# Fitting a nanobody to a TonB-dependent receptor

Our starting design is a nanobody that lays its CDR3 loop across a mostly helical surface, with CDR1, CDR2 and part of the framework touching alongside. The target is a TonB-dependent receptor from Pasteurellaceae, possibly just one domain of it.

Target sequence: MQKNILAVLFATVASFASAADLSATCKQYFSDIDEYVKAVPAEQSSMMKQQLDASKQQISAMPADTQEQACKQGIESLKQMKTMMPK

Starting nanobody: QVQLVESGGGLVQPGGSLRLSCAASGFISSYFSMGWYRQAPGKQRELVARFYRGGSTEYADSVKGRFTISGDNAKNTVYLQMNSLKPEDTAVYYCNAFGFRSDGGGLPSFYWGQGTQVTVSS

Structure prediction before any mutation:
Amino acid sequence: MQKNILAVLFATVASFASAADLSATCKQYFSDIDEYVKAVPAEQSSMMKQQLDASKQQISAMPADTQEQACKQGIESLKQMKTMMPK
Amino acid sequence: QVQLVESGGGLVQPGGSLRLSCAASGFISSYFSMGWYRQAPGKQRELVARFYRGGSTEYADSVKGRFTISGDNAKNTVYLQMNSLKPEDTAVYYCNAFGFRSDGGGLPSFYWGQGTQVTVSS
């Protein structure tokens, strides 16, 4: 039964790797946007964190191509904003 | 698709006033924050003022006391009242918004308008 355990384990890993995984691009995006949220006025940062947590759950359930496209756009948008941050 | 439409720019004498408006569409619910940035020729784009939906505001030091940002959350619109305008306020003013786009997988992001020219001519 279990001489194919590696194949079954990989199939089990494939089940874990369903639409719940974040792509590397999205992991980078959420790391970058977390830094932005720490710099906003303190009374607003907790509301932003709640929205970001909800967004992370929503995007992790989407196809990898959708994650990649959305998070690339987010990274580029945030990169542009970093050049304009007040001192 | 998020769209930001600026209006209210123009030519004004030093000491005059202008009021900019920026209307946002394409967010799932509403913006989280909206602001104004400006860019003079040959300079980097810089923050002018930002309005957070909860009522908090930020201002560049150069405009404090002269400019007031306000928001109308029901209309997804922010306003920049610019008083006591100076020649150094001459720039293209860009609206910027942070929020969730209706077609983008639920991620919040930053979006830009096309800009409106403000010219303060002596």

Numbering is sequential along each chain, with no antibody scheme. Binder Phe98, Leu107, Pro108 and Phe110 meet largely hydrophobic patches, while binder Tyr52 covers the target loop at Val40 and Pro41. Every structure and outcome here is computed, and none has been tested experimentally.

Each mutant is built on the current lead, the best design so far, and mutations always name binder residues.

## CDR3 and CDR2 on the helical face

Is Phe98→Trp + Leu107→Val neutral for binding? Phe98 touches target Ile33 and Met48; Leu107 sits among target Tyr29, Phe30, Ile59, Ala70 and Cys71.

Result: No, it is predicted to help, and becomes the current lead. Trp98 also reaches target Tyr36, Val37 and Val40, while Val107 keeps part of its pocket. Broader hydrophobic coverage may help, but neither mutation is isolated.

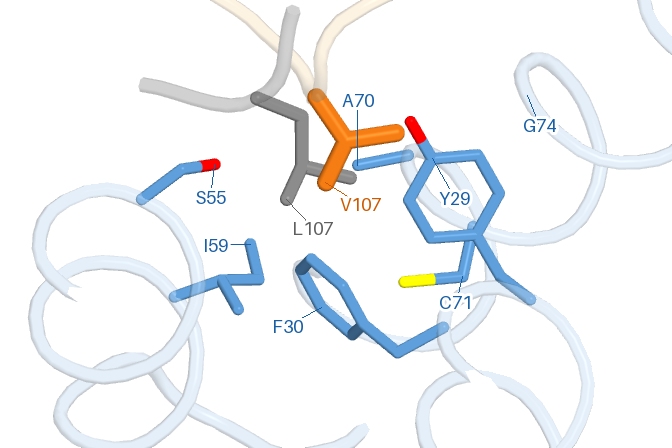
Leu107→Val near target Tyr29, Ile59 and Cys71, with the old side chain gray, the new orange and target residues blue. Dashes in these pictures mark polar contacts in a single prediction; the text goes by what most predictions agree on, which may be fewer bonds.

Imagine Tyr52→Lys + Pro108→Leu. Tyr52 covers target Val40, Pro41 and Gln44; Pro108 meets target Tyr29, Leu52 and Ser55. How would affinity compare?

Result: Predicted affinity is far lower. The pose shifts, Lys52 only grazes target Gln44, and Leu108 moves against target Ile33. Losing both rings may cost surface coverage and loop rigidity.

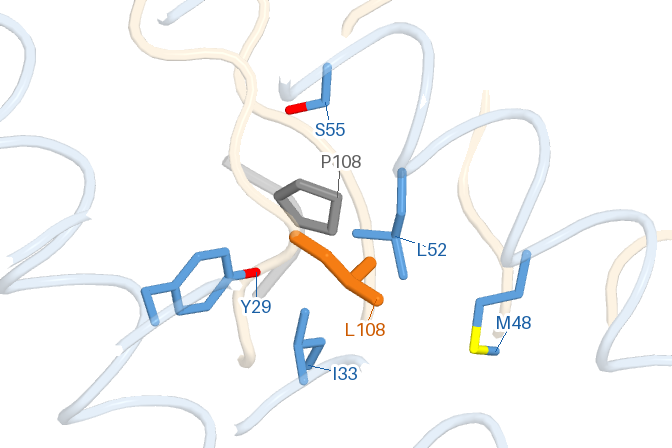
Pro108→Leu near target Tyr29, Ile33 and Leu52.

Stronger or weaker with Phe32→Pro + Ser56→Leu + Phe100→Leu + Phe110→Gln? The first three touch target Met48 and Gln51, Pro41 and Gln44, and Ser55, respectively. Phe110 lies against target Tyr36, Leu78 and Met81.

Result: Much weaker in prediction, with no reliable pose. Polar glutamine probably suits the hydrophobic patch poorly, though any of the four could contribute.

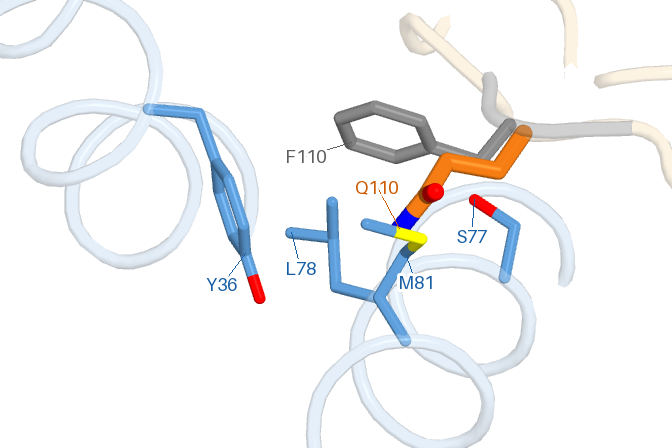
Phe110→Gln laid onto the earlier pose, near target Tyr36, Leu78 and Met81.

Does Gly54→Tyr + Phe110→Asn leave binding unchanged? Gly54 skims target Gln44, and Phe110 fills that same hydrophobic patch.

Result: No, predicted binding suffers badly. Tyr54 gains contact with target Gln44 and Met47. Asn110 hydrogen-bonds to target Ser77 and Gln80 but leaves Tyr36 and Leu78, and the pose shifts. Polar bonds seem a poor substitute for the ring.

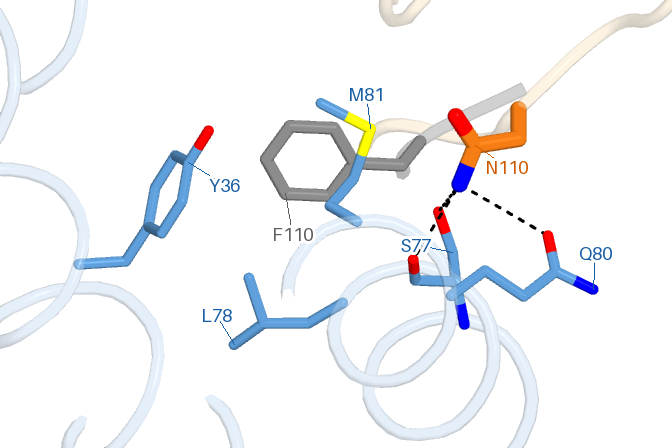
Phe110→Asn near target Ser77, Gln80 and Met81.

How would affinity compare after Tyr52→Leu + Ser109→Ile? Tyr52 covers the target's Pro41 loop; Ser109 brushes target Tyr29, Gly74 and Ser77.

Result: Computed affinity falls steeply. No dependable pose emerges, so contacts cannot tell us why.

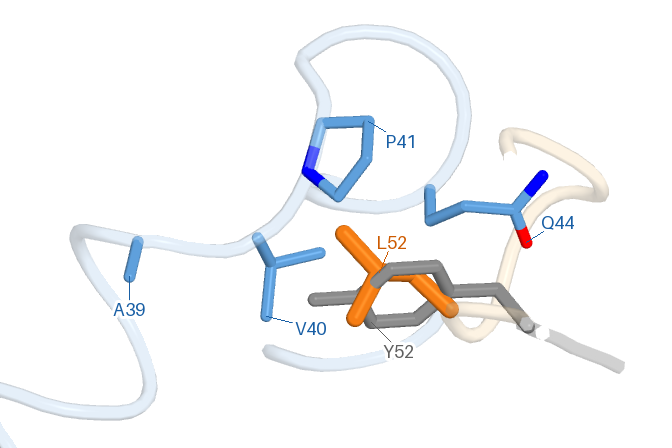
Tyr52→Leu laid onto the earlier pose, near target Val40, Pro41 and Gln44.

Which word fits Tyr52→Arg + Phe110→Asp, stronger or weaker? These rings rest on the target's Pro41 loop and Tyr36 patch, respectively.

Result: Far weaker, as modelled, and without a trustworthy pose. Burying charges against nonpolar surfaces is a likely cost.

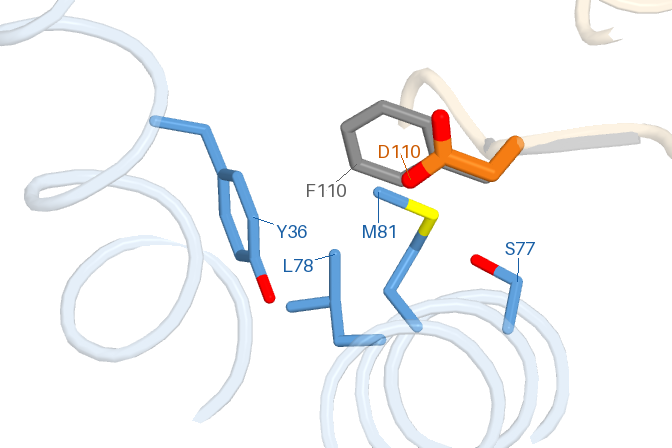
Phe110→Asp laid onto the earlier pose, near target Tyr36, Leu78 and Met81.

## The CDR3 tip and the flanking loops

Is Gly104→Pro + Gly106→Ser + Ser109→Lys + Phe110→Trp neutral? The first three lightly touch target Gln58, Ala70 and the Ser77 area, respectively; Phe110 occupies the target's Tyr36 patch.

Result: No, predicted binding improves, and all four carry forward. Pro104 meets target Gln58, Lys109 lies along target Gln73, Gly74 and Ser77, and Trp110 keeps a ring against target Tyr36 and Met81. A stiffer loop and wider contact may both contribute.

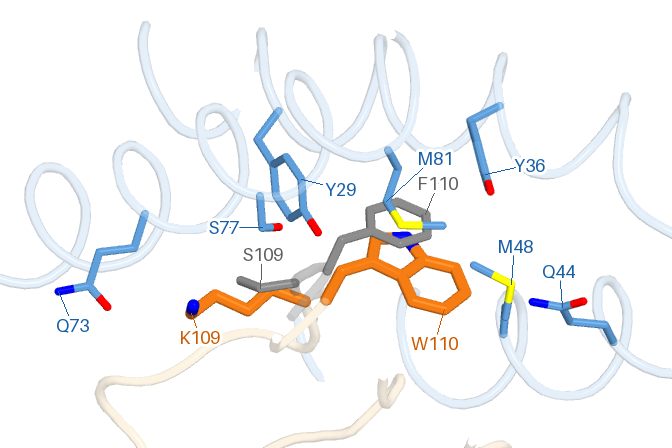
Phe110→Trp + Ser109→Lys near target Tyr36, Gln73, Ser77 and Met81.

Picture Ser30→Gln + Phe32→Lys + Tyr52→Thr + Asn96→Met. The first two graze target Gln51, Tyr52 touches target Gln44, and Asn96 meets target Met81. Where would affinity land?

Result: Far below the current lead in prediction, with no credible pose. Removing two aromatics is a plausible but unisolated cause.

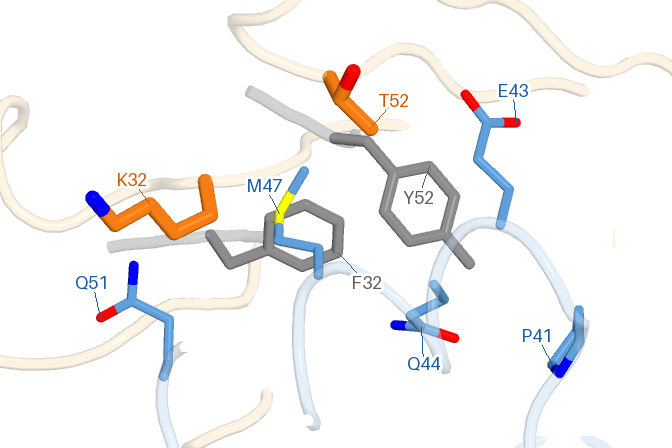
Phe32→Lys + Tyr52→Thr near target Pro41, Gln44 and Gln51.

Stronger or weaker with Phe32→Tyr + Ser102→Ala + Asp103→Ser + Gly105→Asp? Ser102 has no steady partner; the others skim target Gln51, Gln58 and the surface around Met62, respectively.

Result: Predicted to be weaker, although Tyr32 meets target Met48, Gln51 and Leu52, and Ser103 makes a backbone hydrogen bond with target Gln58. The contacts do not explain the loss.

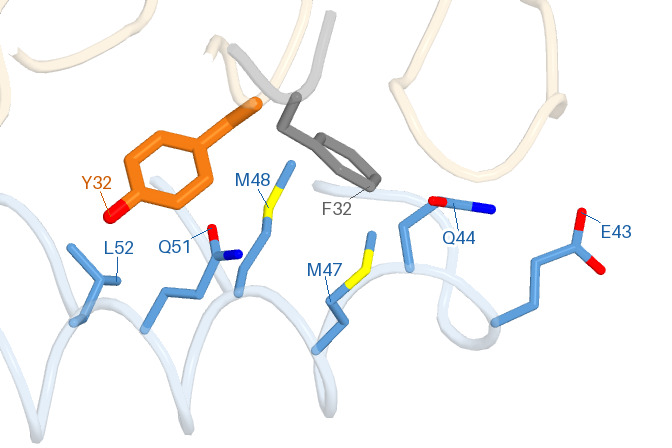
Phe32→Tyr near target Met48, Gln51 and Leu52.

Would binding be indifferent to Pro104→Leu + Pro108→His? Pro104 touches target Gln58; Pro108 meets target Leu52 and Ser55, with a backbone hydrogen bond to target Tyr29.

Result: No, the predicted loss is large, and the pose is unreliable. The prolines may hold CDR3 in a shape that fits.

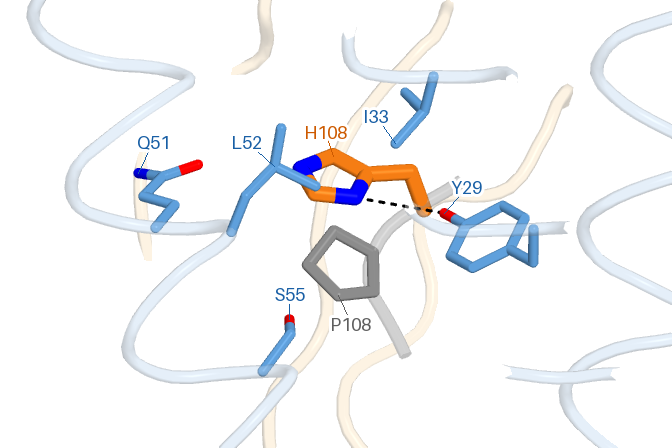
Pro108→His near target Tyr29, Leu52 and Ser55.

Consider Trp98→Phe + Val107→Ile + Lys109→Gly + Trp110→Phe. These positions contact the target around Met48, Ile59, Gln73 and Met81, respectively. How would affinity compare?

Result: Modelled affinity is much lower. Both phenylalanines and Ile107 retain hydrophobic contacts, but Gly109 gives up target Gln73 and Gly74. That loss, with glycine's added flexibility, may be part of the cause.

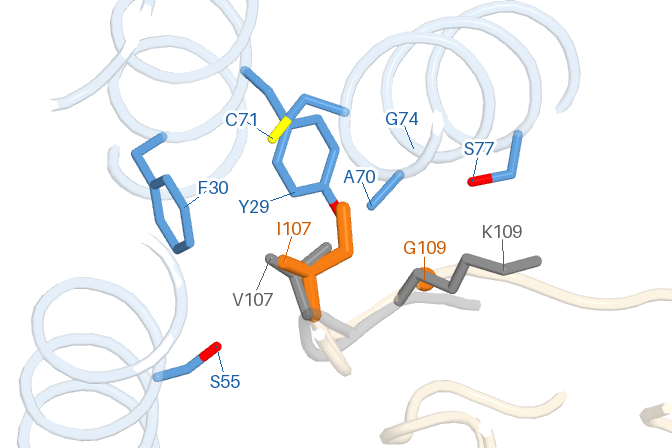
Val107→Ile + Lys109→Gly near target Tyr29, Cys71, Gly74 and Ser77.

Is Gly105→Tyr + Ser106→Ala stronger or weaker? Both original residues hover near target Ile59 and Ala70.

Result: Weaker, by prediction. Ala106 gains a backbone hydrogen bond with target Ser55, but Tyr105 finds no lasting partner, and binder Phe100 leaves target Gln51. The turn may prefer glycine's freedom at 105.

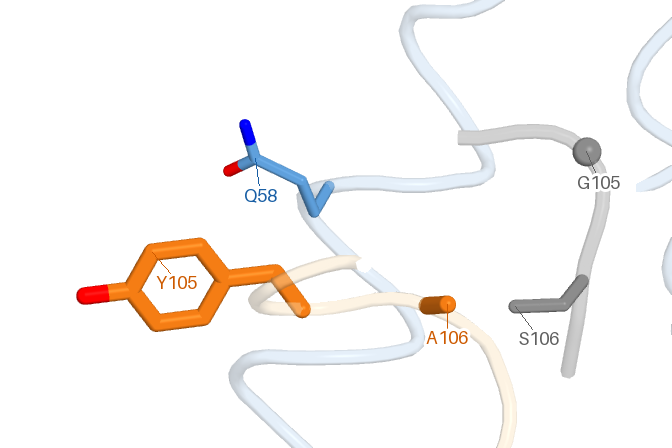
Gly105→Tyr + Ser106→Ala near target Gln58, with the old binder laid onto the new pose.

Is Trp98→Phe + Ser102→Asn a neutral change? Trp98 touches target Ile33 and Met48, while Ser102 has no steady contact.

Result: No, it is predicted to be beneficial, and becomes the current lead. Phe98 meets target Tyr36 and Met48, Asn102 stays unengaged, and binder Glu58 gains target Pro41. Binder Phe100 trades target Gln51 for Ser55. Subtle reseating may explain this, though neither mutation can take sole credit.

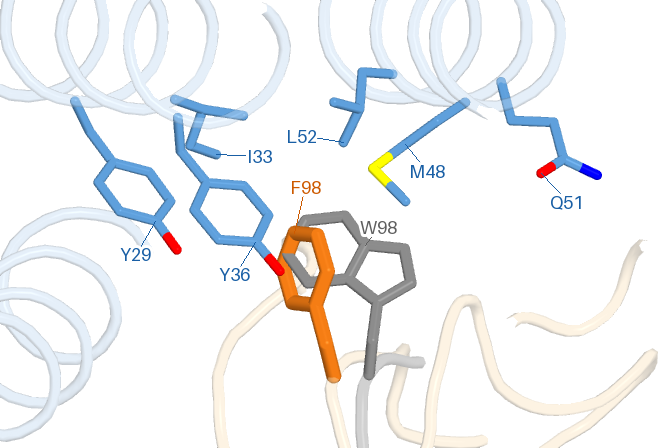
Trp98→Phe near target Ile33, Tyr36 and Met48.

## The hydrophobic patches and their rim

Imagine Lys109→Leu + Trp110→Tyr. Lys109 follows the target helix at Gln73; Trp110 covers target Tyr36, Ser77, Leu78 and Met81. What happens to affinity?

Result: It drops sharply in prediction. The binder adopts another pose, with Leu109 at target Gln51 and Tyr110 hydrogen-bonded to target Gln58. The replaced pair probably helps set the loop's position.

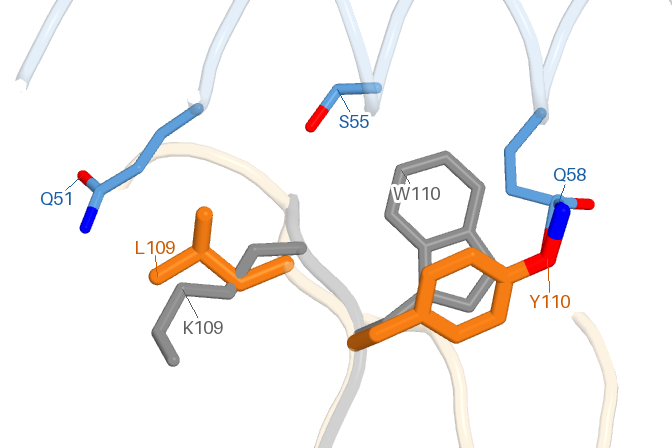
Trp110→Tyr + Lys109→Leu near target Gln51 and Gln58, with the old binder laid onto the new pose.

Stronger or weaker with Gly105→Glu + Ser106→Met? Both small residues only brush the target around Ile59 and Ala70.

Result: Far weaker, as computed. In a different pose, Met106 occupies the target patch of Tyr36, Leu78 and Met81, and Glu105 grazes target Ser77. The original turn may not accommodate long side chains.

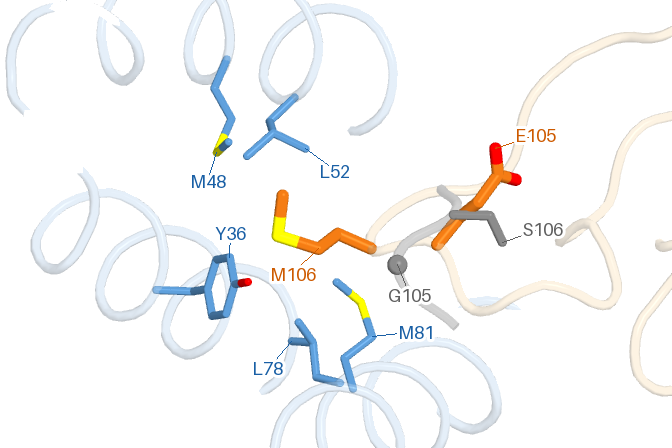
Ser106→Met + Gly105→Glu near target Tyr36, Leu78 and Met81, with the old binder laid onto the new pose.

Is Phe32→Lys + Tyr52→Leu + Ser56→Gly + Trp110→Phe neutral? Phe32 and Tyr52 both touch target Met48, Ser56 hydrogen-bonds to target Glu43 and Gln44, and Trp110 covers the target's Tyr36 patch.

Result: No, it is predicted to be very harmful. Phe110 holds its patch, but Lys32 and Leu52 leave target Met48, and Gly56 loses contact. The damage probably lies largely in CDR1 and CDR2.

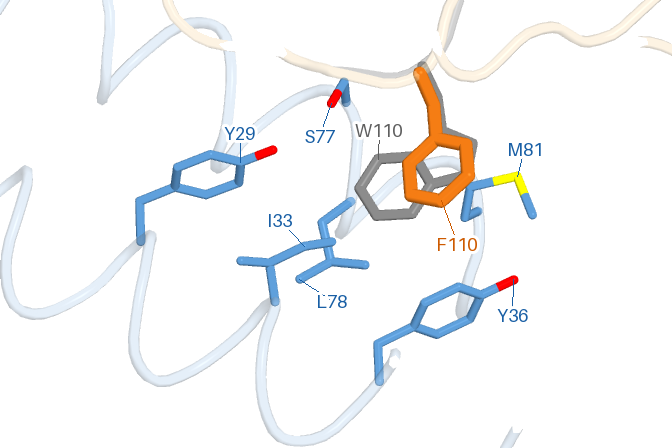
Trp110→Phe near target Ile33, Tyr36 and Met81.

How would affinity compare with just Glu58→Asp + Trp110→Phe? Glu58 rests against target Pro41, and Trp110 against target Tyr36 and Met81.

Result: Predicted affinity is lower. Phe110 keeps the patch and adds target Ile33, while Asp58 scarcely reaches target Pro41. Either shorter reach or a smaller ring could be responsible.

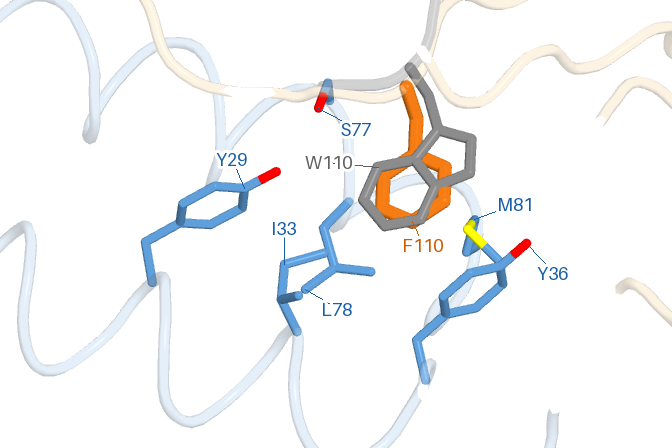
Trp110→Phe near target Tyr36, Ser77 and Leu78.

Stronger or weaker for Tyr52→Gln + Glu58→Trp + Phe100→Val + Ser106→Val? The first two share target Pro41; Phe100 touches target Ser55, which Ser106 grazes.

Result: Much weaker in the model. Trp58 has no stable partner and the other three make only glancing contact, suggesting that too much packing is lost.

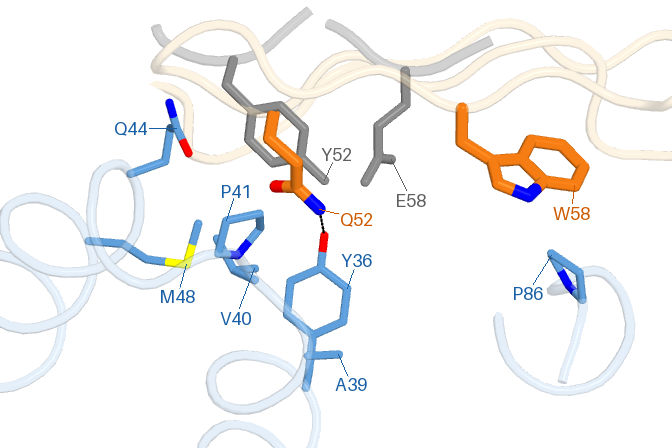
Tyr52→Gln + Glu58→Trp near target Val40, Pro41 and Met48.

Does Gly54→Ala + Val107→Phe leave binding alone? Gly54 makes a backbone hydrogen bond with target Gln44; Val107 fills the target pocket around Phe30 and Ile59.

Result: No, predicted binding is far worse. Ala54 keeps the bond, but Phe107 exchanges target Phe30 for Gly74, which binder Lys109 loses. The ring may be too bulky there.

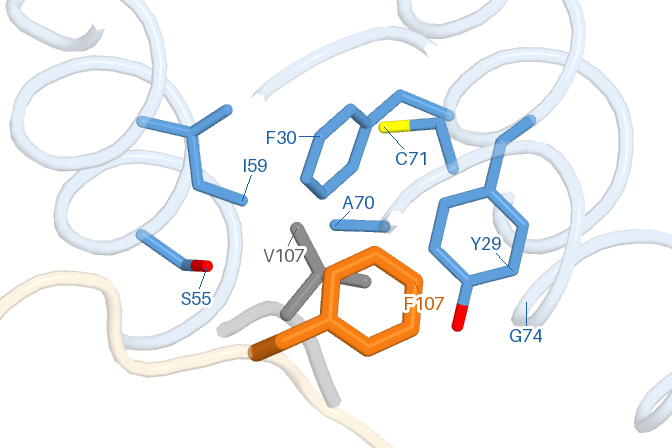
Val107→Phe near target Phe30, Ile59 and Gly74.

## The whole interface

The best design carries Ser102→Asn + Gly104→Pro + Gly106→Ser + Leu107→Val + Ser109→Lys + Phe110→Trp, with position 98 back at phenylalanine. It is predicted to bind far better than the start, through a confidently modelled interface.

Final nanobody: QVQLVESGGGLVQPGGSLRLSCAASGFISSYFSMGWYRQAPGKQRELVARFYRGGSTEYADSVKGRFTISGDNAKNTVYLQMNSLKPEDTAVYYCNAFGFRNDPGSVPKWYWGQGTQVTVSS

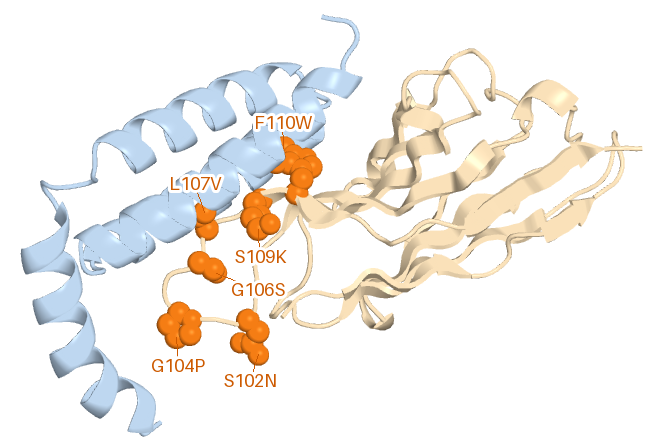
The final complex, with the target pale blue, the binder pale orange and side chains that differ from the start as orange spheres.

So what does this target want? Mutations always come in groups here, so preferences at single positions are inferences. The predictions favor a CDR3 with an aromatic at 98 against target Met48, a compact aliphatic such as valine at 107, and tryptophan at 110 against target Tyr36 and Met81. They favor binder Lys109 along the neighboring target helix, prolines at 104 and 108, and small Gly105 and Ser106 in the turn.

Beside that loop, they favor binder Phe32 and Tyr52 as aromatic supports, with Ser56 and Glu58 engaging the target around Pro41 and Gln44. Framework Tyr37, Arg45 and Trp112 cover target Met84, though no mutant tests them.

The predictions argue against polar or charged replacements at 110, bulk at 105 through 107, and giving up binder Tyr52 or Pro108: every mutant lacking either fares far worse.